Our target is a PAS domain-containing protein from Alphaproteobacteria, and the sequence we have may be just one domain of it. The site spans helices, strands and loops, and consists of a hydrophobic patch bordered by several arginines.

Here is the target: MREITETEFGNGTLGRAFDYWNGIRGQSAWPMRRDLDPMDIGPALLPHSMLVDVDPVARNVRHRVVGTSFSDHFGRELTGTTLTEILSGSYLDFITELFMTSFERGAPIFSESRFRWDEGRLLRTWRLMMPLSRDGKSPDMSFVVQVFDQTPPPPLPKVKLFERGAWNDISERFSVFAVDAAVL

And here is the starting minibinder, 63 residues long: MTLKELVEKHKPVVEKKYGRPVRLYWINVRGDRWELIFYFDDDDGAEDVVIEGTWEELEEMVR

Here is the predicted structure of the unmutated complex.
Amino acid sequence: MREITETEFGNGTLGRAFDYWNGIRGQSAWPMRRDLDPMDIGPALLPHSMLVDVDPVARNVRHRVVGTSFSDHFGRELTGTTLTEILSGSYLDFITELFMTSFERGAPIFSESRFRWDEGRLLRTWRLMMPLSRDGKSPDMSFVVQVFDQTPPPPLPKVKLFERGAWNDISERFSVFAVDAAVL
Amino acid sequence: MTLKELVEKHKPVVEKKYGRPVRLYWINVRGDRWELIFYFDDDDGAEDVVIEGTWEELEEMVR
């Protein structure tokens, strides 16, 4: 029997990324890193994609592969850096928490952020973080796909897990949602 | 030249030059340029070889 599943993200960048991740994992909770093929991801998604190492015990996240969309928005090369080398304060804590939440749940996490990244620039961004495993036993990486200032905004998943900050001009605001990776 | 042909062209050359099997690879896209990254371990943090080029070098064959 074939189930019809409506994507929570539509047919845009994030929706295509989820469909790919979900397709390659099949019945497993997550795919292996070696199952990710940049040729299948394709030139439309690759600039929005990155791979990071996640150590949930050390709470350390290190960038391994970073698409050009991230470099363009951050104004610097992120490859090889850790989160603590580039972020600080409440934003570092929040981004770290996203990865930990994804690994704790063994499932993708969606988030919406609105914050002031540099002088005068307010960024709206949406990111999908999807667990991967090198050894197939436990997740140790995340496949991240992210868009900035998209119009219209990506649709939000139905289940909100938590939010942080105040939704105003100068406060960082984060809303975090469950993604139902179990296709029934 | 397609992306598949690009990988198939460079992988054996890298393996022969370094005397080690390639275990993983990735492709970064940067404007009109690409980076093909070959890793000698099942770890994107491992020792690697980066090959760069332009999309013009790929046009002729396919998309």

All structures and outcomes come from comparing computational predictions, and none is measured.

At the start, the binder's first strand supplies most of the contacts. Its Trp26 lies against the target's hydrophobic patch, including Ile41, Leu46, Leu51 and Val65, while the binder's loop aspartates Asp42, Asp43 and Asp44 pair with target arginines. Each design is made from the best so far, the parent, and compared with it.

We begin with P21A, at a binder loop proline that has no stable contact with the target. The design ranks better and becomes the parent. Ala21 makes no stable contact either, but elsewhere binder Val7 meets target Met39, and binder Arg30 switches its salt bridge from target Glu77 to Asp72. Perhaps removing the rigid proline lets the neighbouring strand settle differently.

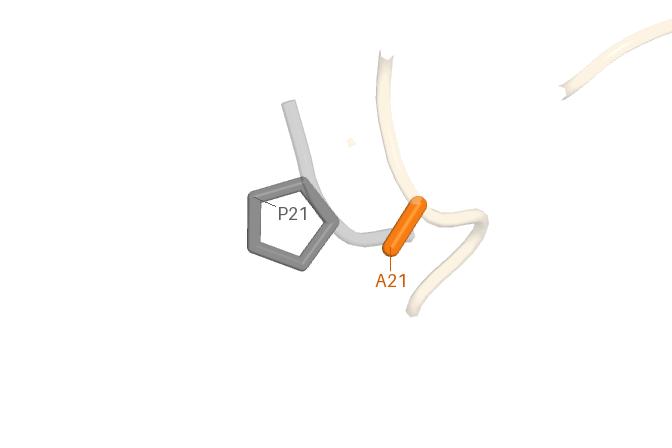
P21A, with the old side chain gray and the new one orange; target residues, blue in other close-ups, are too distant to appear. These views use one predicted model apiece and draw its polar contacts as dashes; the discussion ignores those that don't recur across predictions.

Next comes K4I, in the binder's first helix, where Lys4 rests against target Met39. This design is predicted to bind far worse, and it cannot be placed reliably on the target. Isoleucine may seem a natural partner for methionine, but its short, branched side chain may lack the reach of lysine and suit the helix less well.

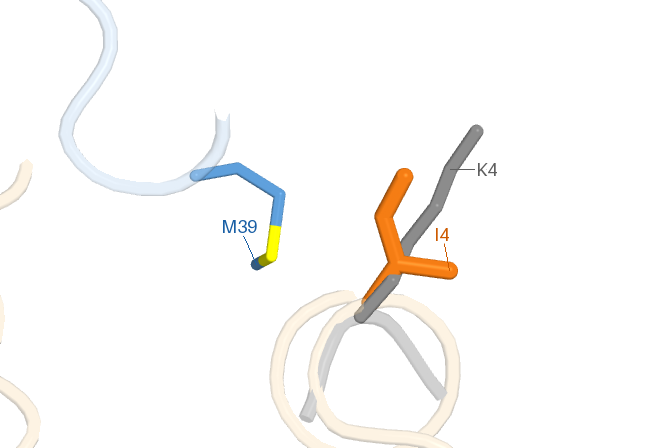
K4I, shown with target Met39.

In the binder's acidic loop, Gly45 only grazes target Arg64, and G45R gives it a long, positive side chain. The result is inferior by the score. The binder shifts, and Arg45 forms a salt bridge with target Asp140 while pressing against target Arg134. Repulsion between the two arginines may outweigh the new bridge.

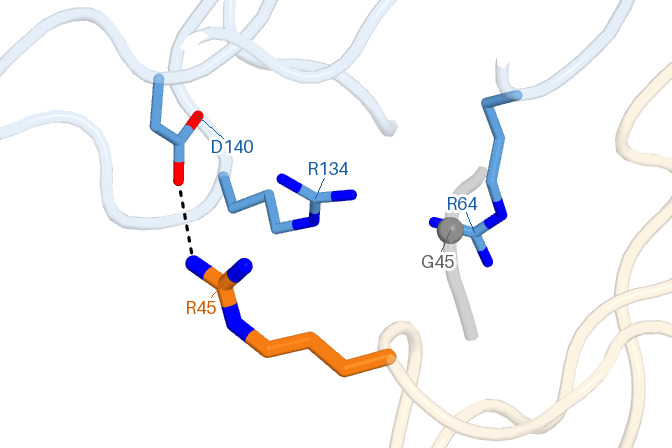
G45R with target Arg64, Arg134 and Asp140, the old binder superimposed on the new pose.

Now consider N28F. Asn28, on the binder's first strand, hydrogen-bonds to the backbone of target Val66. The edit is predicted to be deleterious, and no dependable arrangement of the complex emerges. Phenylalanine cannot make that hydrogen bond, which is a likely cause.

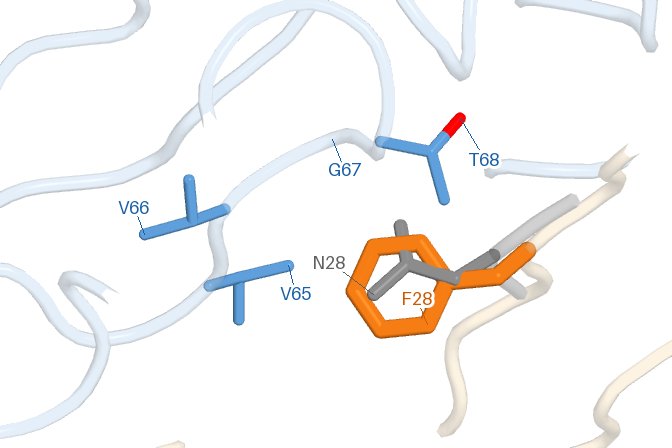
N28F beside target Val65, Val66, Gly67 and Thr68.

E15Y/Y25R changes two binder positions. Glu15, in the first helix, has no lasting contact, while Tyr25, on the first strand, hydrogen-bonds to target Asp37 and leans on Pro38 and Met39. The design is predicted to bind better, so both edits carry forward. Tyr15 stays out of the interface, and Arg25 lies against target Val65, despite the nearby positive charges of target Arg33 and Arg64. The binder repositions, bringing its Leu24 onto target Pro38 and Met39 and its Trp26 onto target Ser49. This new fit may explain the gain, though we cannot credit either edit alone.

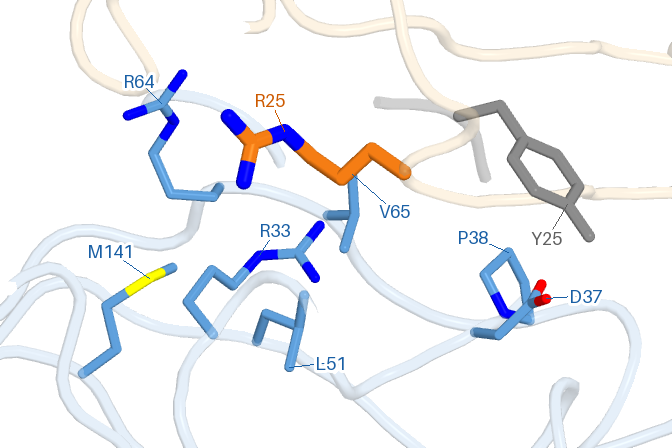
Y25R among target Arg33, Asp37, Pro38, Leu51, Arg64, Val65 and Met141.

With G45F we return to binder Gly45, still just brushing target Arg64. This edit is predicted to be advantageous and joins the parent. Phe45 lies against target Arg134. An aromatic ring can pair favorably with arginine's flat, charged end, and it would avoid the repulsion we suspected for Arg45 in the earlier parent.

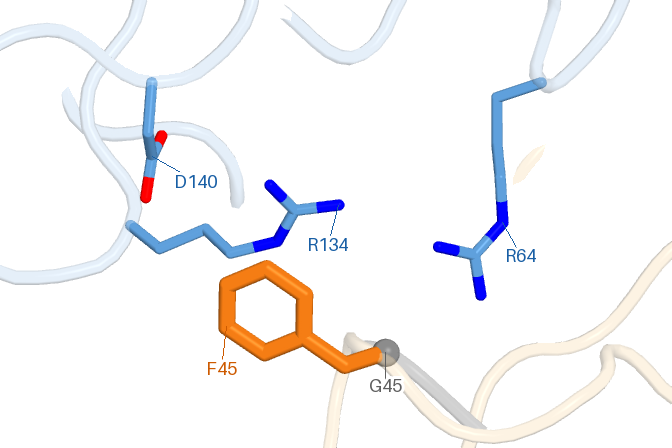
G45F with target Arg64, Arg134 and Asp140.

In K4M/I37L, binder Lys4 is by now only at the edge of target Met39, while Ile37, on the binder's second strand, contacts target Val65. The pair ranks far worse, with no trustworthy placement. Leucine may fit the strand and Val65 less well than isoleucine, but position 4 has already proved sensitive, so either edit could be responsible.

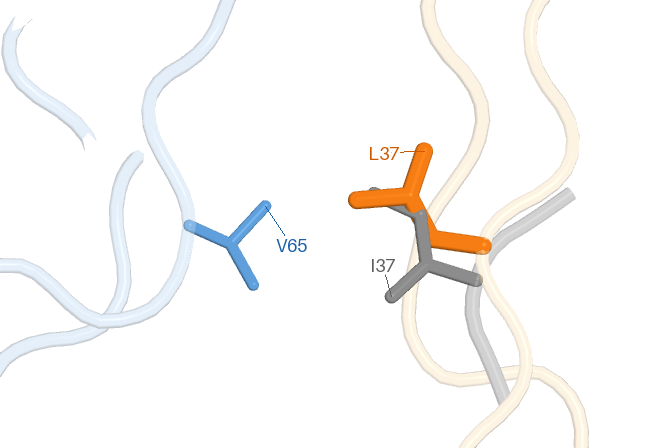
I37L next to target Val65.

What about D44V? In the binder's loop, Asp44 lies against target Arg134, forms a salt bridge with it, and makes a backbone hydrogen bond to target Arg64. The edit is predicted to be severely damaging, and the binder's position becomes uncertain. Valine removes a negative charge from among the target's arginines, and its branching may also distort the loop.

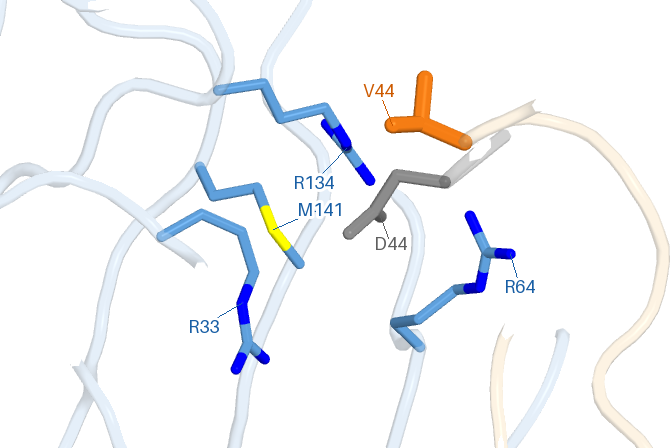
D44V with target Arg33, Arg64, Arg134 and Met141, the variant superimposed on the parent's pose.

N28R/D48E alters two polar contacts. Binder Asn28 bonds to the backbone of target Val66 and touches Thr68, and the binder's loop residue Asp48 forms a salt bridge with target Arg64. The design is far inferior by the score and yields no reliable complex. Arginine may be too long to reproduce the asparagine's bond, and glutamate keeps the charge but changes its reach. We cannot separate these effects.

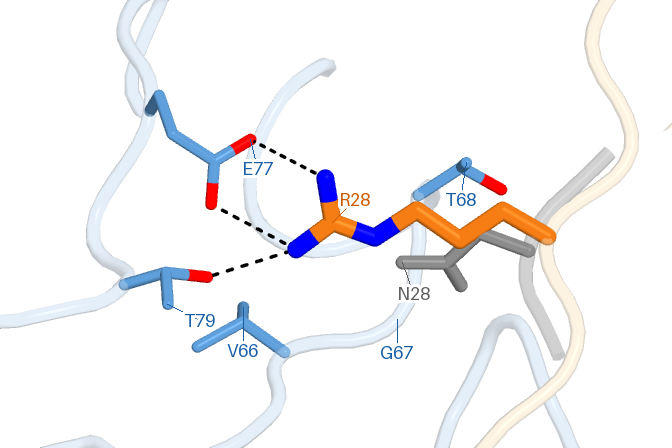
N28R with target Val66, Gly67, Thr68, Glu77 and Thr79.

V13F enlarges a residue in the binder's first helix that has no consistent target contact. The edit is predicted to be neutral, and the parent stays as it is. Phe13 finds no steady partner either, presumably because it lies away from the interface.

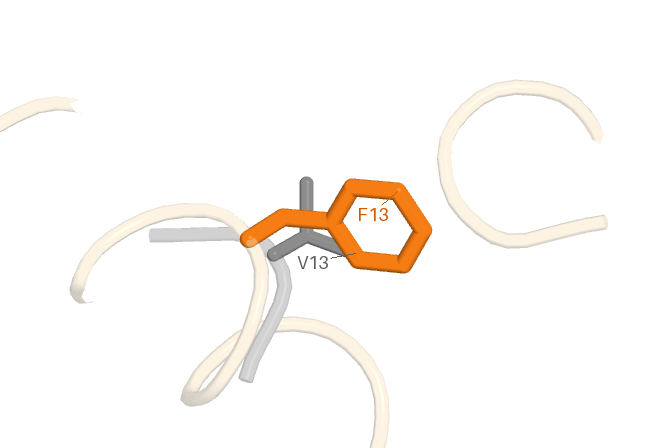
V13F, with no target residue near enough to show.

Back on the binder's first strand, L24Q replaces the leucine that sits against target Pro38 and Met39. This design is predicted to bind much worse, and has no well-defined position on the target. Those two nonpolar side chains probably need a hydrophobic partner, and glutamine's amide is costly to bury without hydrogen bonds.

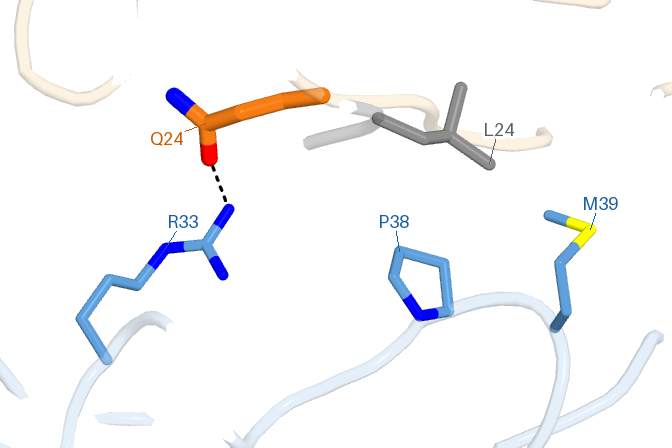
L24Q with target Arg33, Pro38 and Met39.

E47F puts a ring in the binder's loop, where Glu47 makes only glancing contact with target Arg64. It ranks far worse, and the complex cannot be modelled with confidence. So slight a contact does not explain the loss, though the loop's charge or shape may matter.

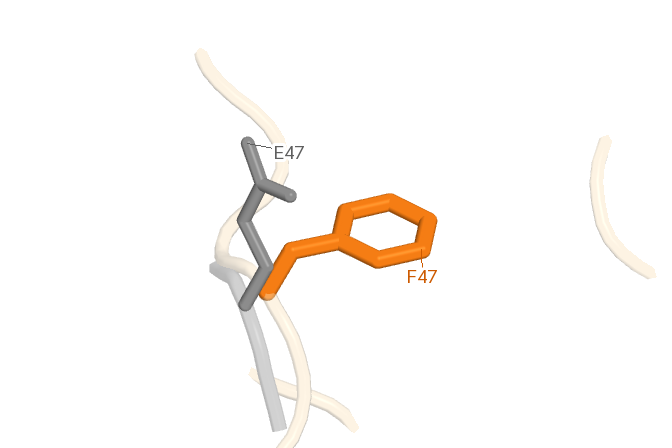
E47F, with no target residue within drawing distance.

F45Y adds a hydroxyl to the binder ring that rests on target Arg134. The design is superior by the score and becomes the parent. Tyr45 keeps that packing, hydrogen-bonds to target Arg134 and Asp140, and makes a backbone hydrogen bond to target Arg64. A hydroxyl can both donate and accept hydrogen bonds, which likely suits a spot with an acid and a base side by side.

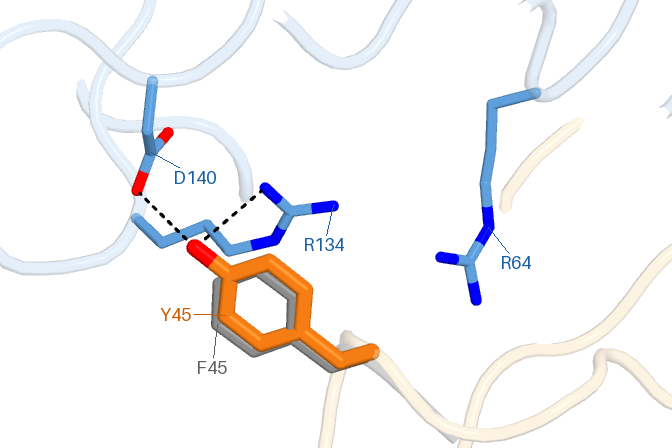
F45Y with target Arg64, Arg134 and Asp140.

Now take R25E/Y45W. Binder Arg25 lies against target Arg64 and Val65, with target Arg33 and Arg134 also close, and binder Tyr45 makes the bonds we just saw. Together the edits are predicted to be strongly deleterious. Glu25 does form salt bridges with target Arg33 and Arg64, but Trp45 moves onto target Arg62 and Arg64 and loses the tyrosine's hydrogen bonds. The backbone bond from binder Ala46 to target Arg64 also disappears. Disturbing the loop may cost more than the bridges return, although neither edit is tested alone.

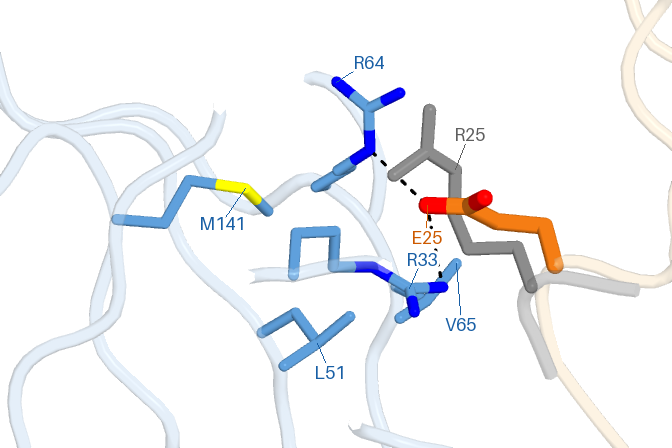
R25E among target Arg33, Leu51, Arg64, Val65 and Met141.

N28Y/E47T revisits binder Asn28, with its contacts to target Val66 and Thr68, and binder Glu47, at the fringe of target Arg64. The design ranks much worse, leaving no credible model of the interface. This fits a need for the asparagine's hydrogen bond, but replacing Glu47 could also contribute.

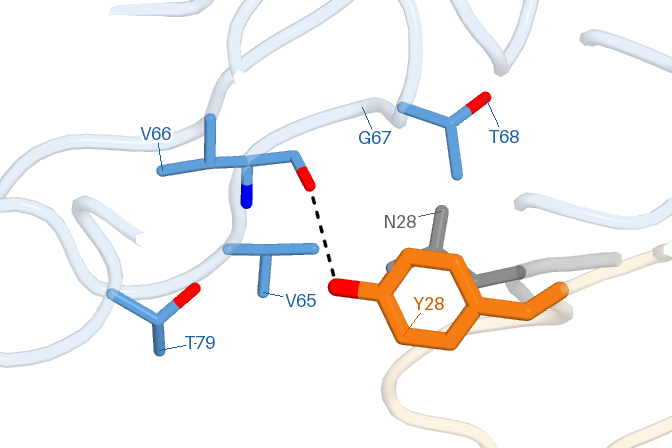
N28Y beside target Val65, Val66, Gly67, Thr68 and Thr79.

R23W replaces an arginine on the binder's first strand that hydrogen-bonds to the backbone of target Arg34, close to that residue's positive charge. The design is predicted to bind far worse. Trp23 finds no stable contact, and the binder shifts so that its Arg25 leaves target Arg64. The lost hydrogen bond may have held the strand in place, making it worth some repulsion.

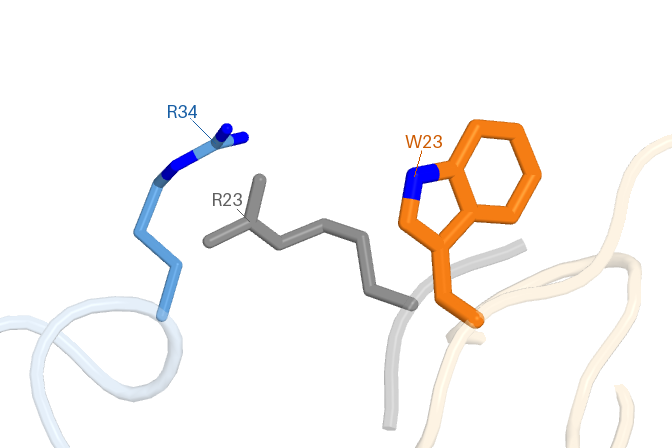
R23W, shown with target Arg34.

On the binder's second strand, Y39L replaces a tyrosine that lies against target Arg33. The edit is predicted to be highly damaging, and the binder's placement is unresolved. As at position 45, a flat ring probably offers arginine a better surface than an aliphatic side chain can.

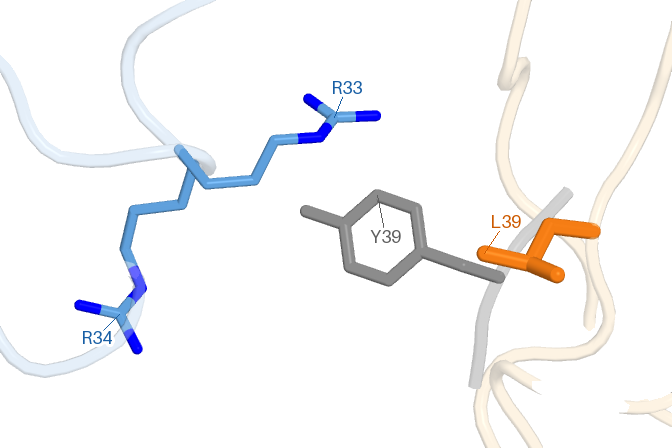
Y39L with target Arg33 and Arg34.

The best design overall carries E15Y/P21A/Y25R/G45Y. It ranks far better than the start, and its interface is predicted with confidence.

Here is its sequence: MTLKELVEKHKPVVYKKYGRAVRLRWINVRGDRWELIFYFDDDDYAEDVVIEGTWEELEEMVR

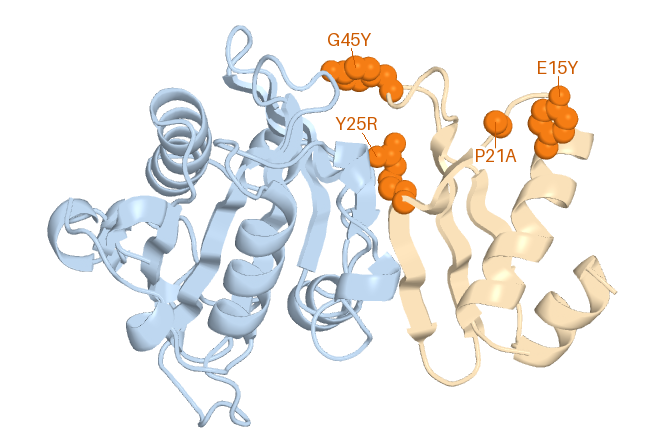
The whole final complex, with the target pale blue, the binder pale orange and side chains that differ from the start as orange spheres.

So what does this target want? The predictions favor a hydrophobic centre, with binder Leu24 on target Pro38 and Met39, binder Ile37 on target Val65, and binder Trp26, never edited here, in the patch around target Ile41, Leu46 and Leu51. On either side, they favor side chains that hydrogen-bond to the target's backbone, as binder Arg23 and Asn28 do.

For the target's arginines, the predictions favor acids and aromatic rings. Binder Asp41, Asp44 and Asp48 pair with target Arg34, Arg134 and Arg64 respectively, and binder Tyr39 covers target Arg33. At binder position 45 tyrosine does best, combining packing on target Arg134 with hydrogen bonds to it and to Asp140. Ala21 seems to help the binder indirectly, while its Tyr15 and Arg25 are supported only as a pair.

The predictions argue against putting a polar side chain at binder position 24 or a positive one at 45, stripping acids from the loop, or replacing the backbone-bonding residues with bulkier ones. They also suggest caution at binder Lys4 and Glu47, light as their contacts look. And a new salt bridge is no guarantee of a gain: here the predictions favor keeping the surrounding packing and hydrogen bonds intact.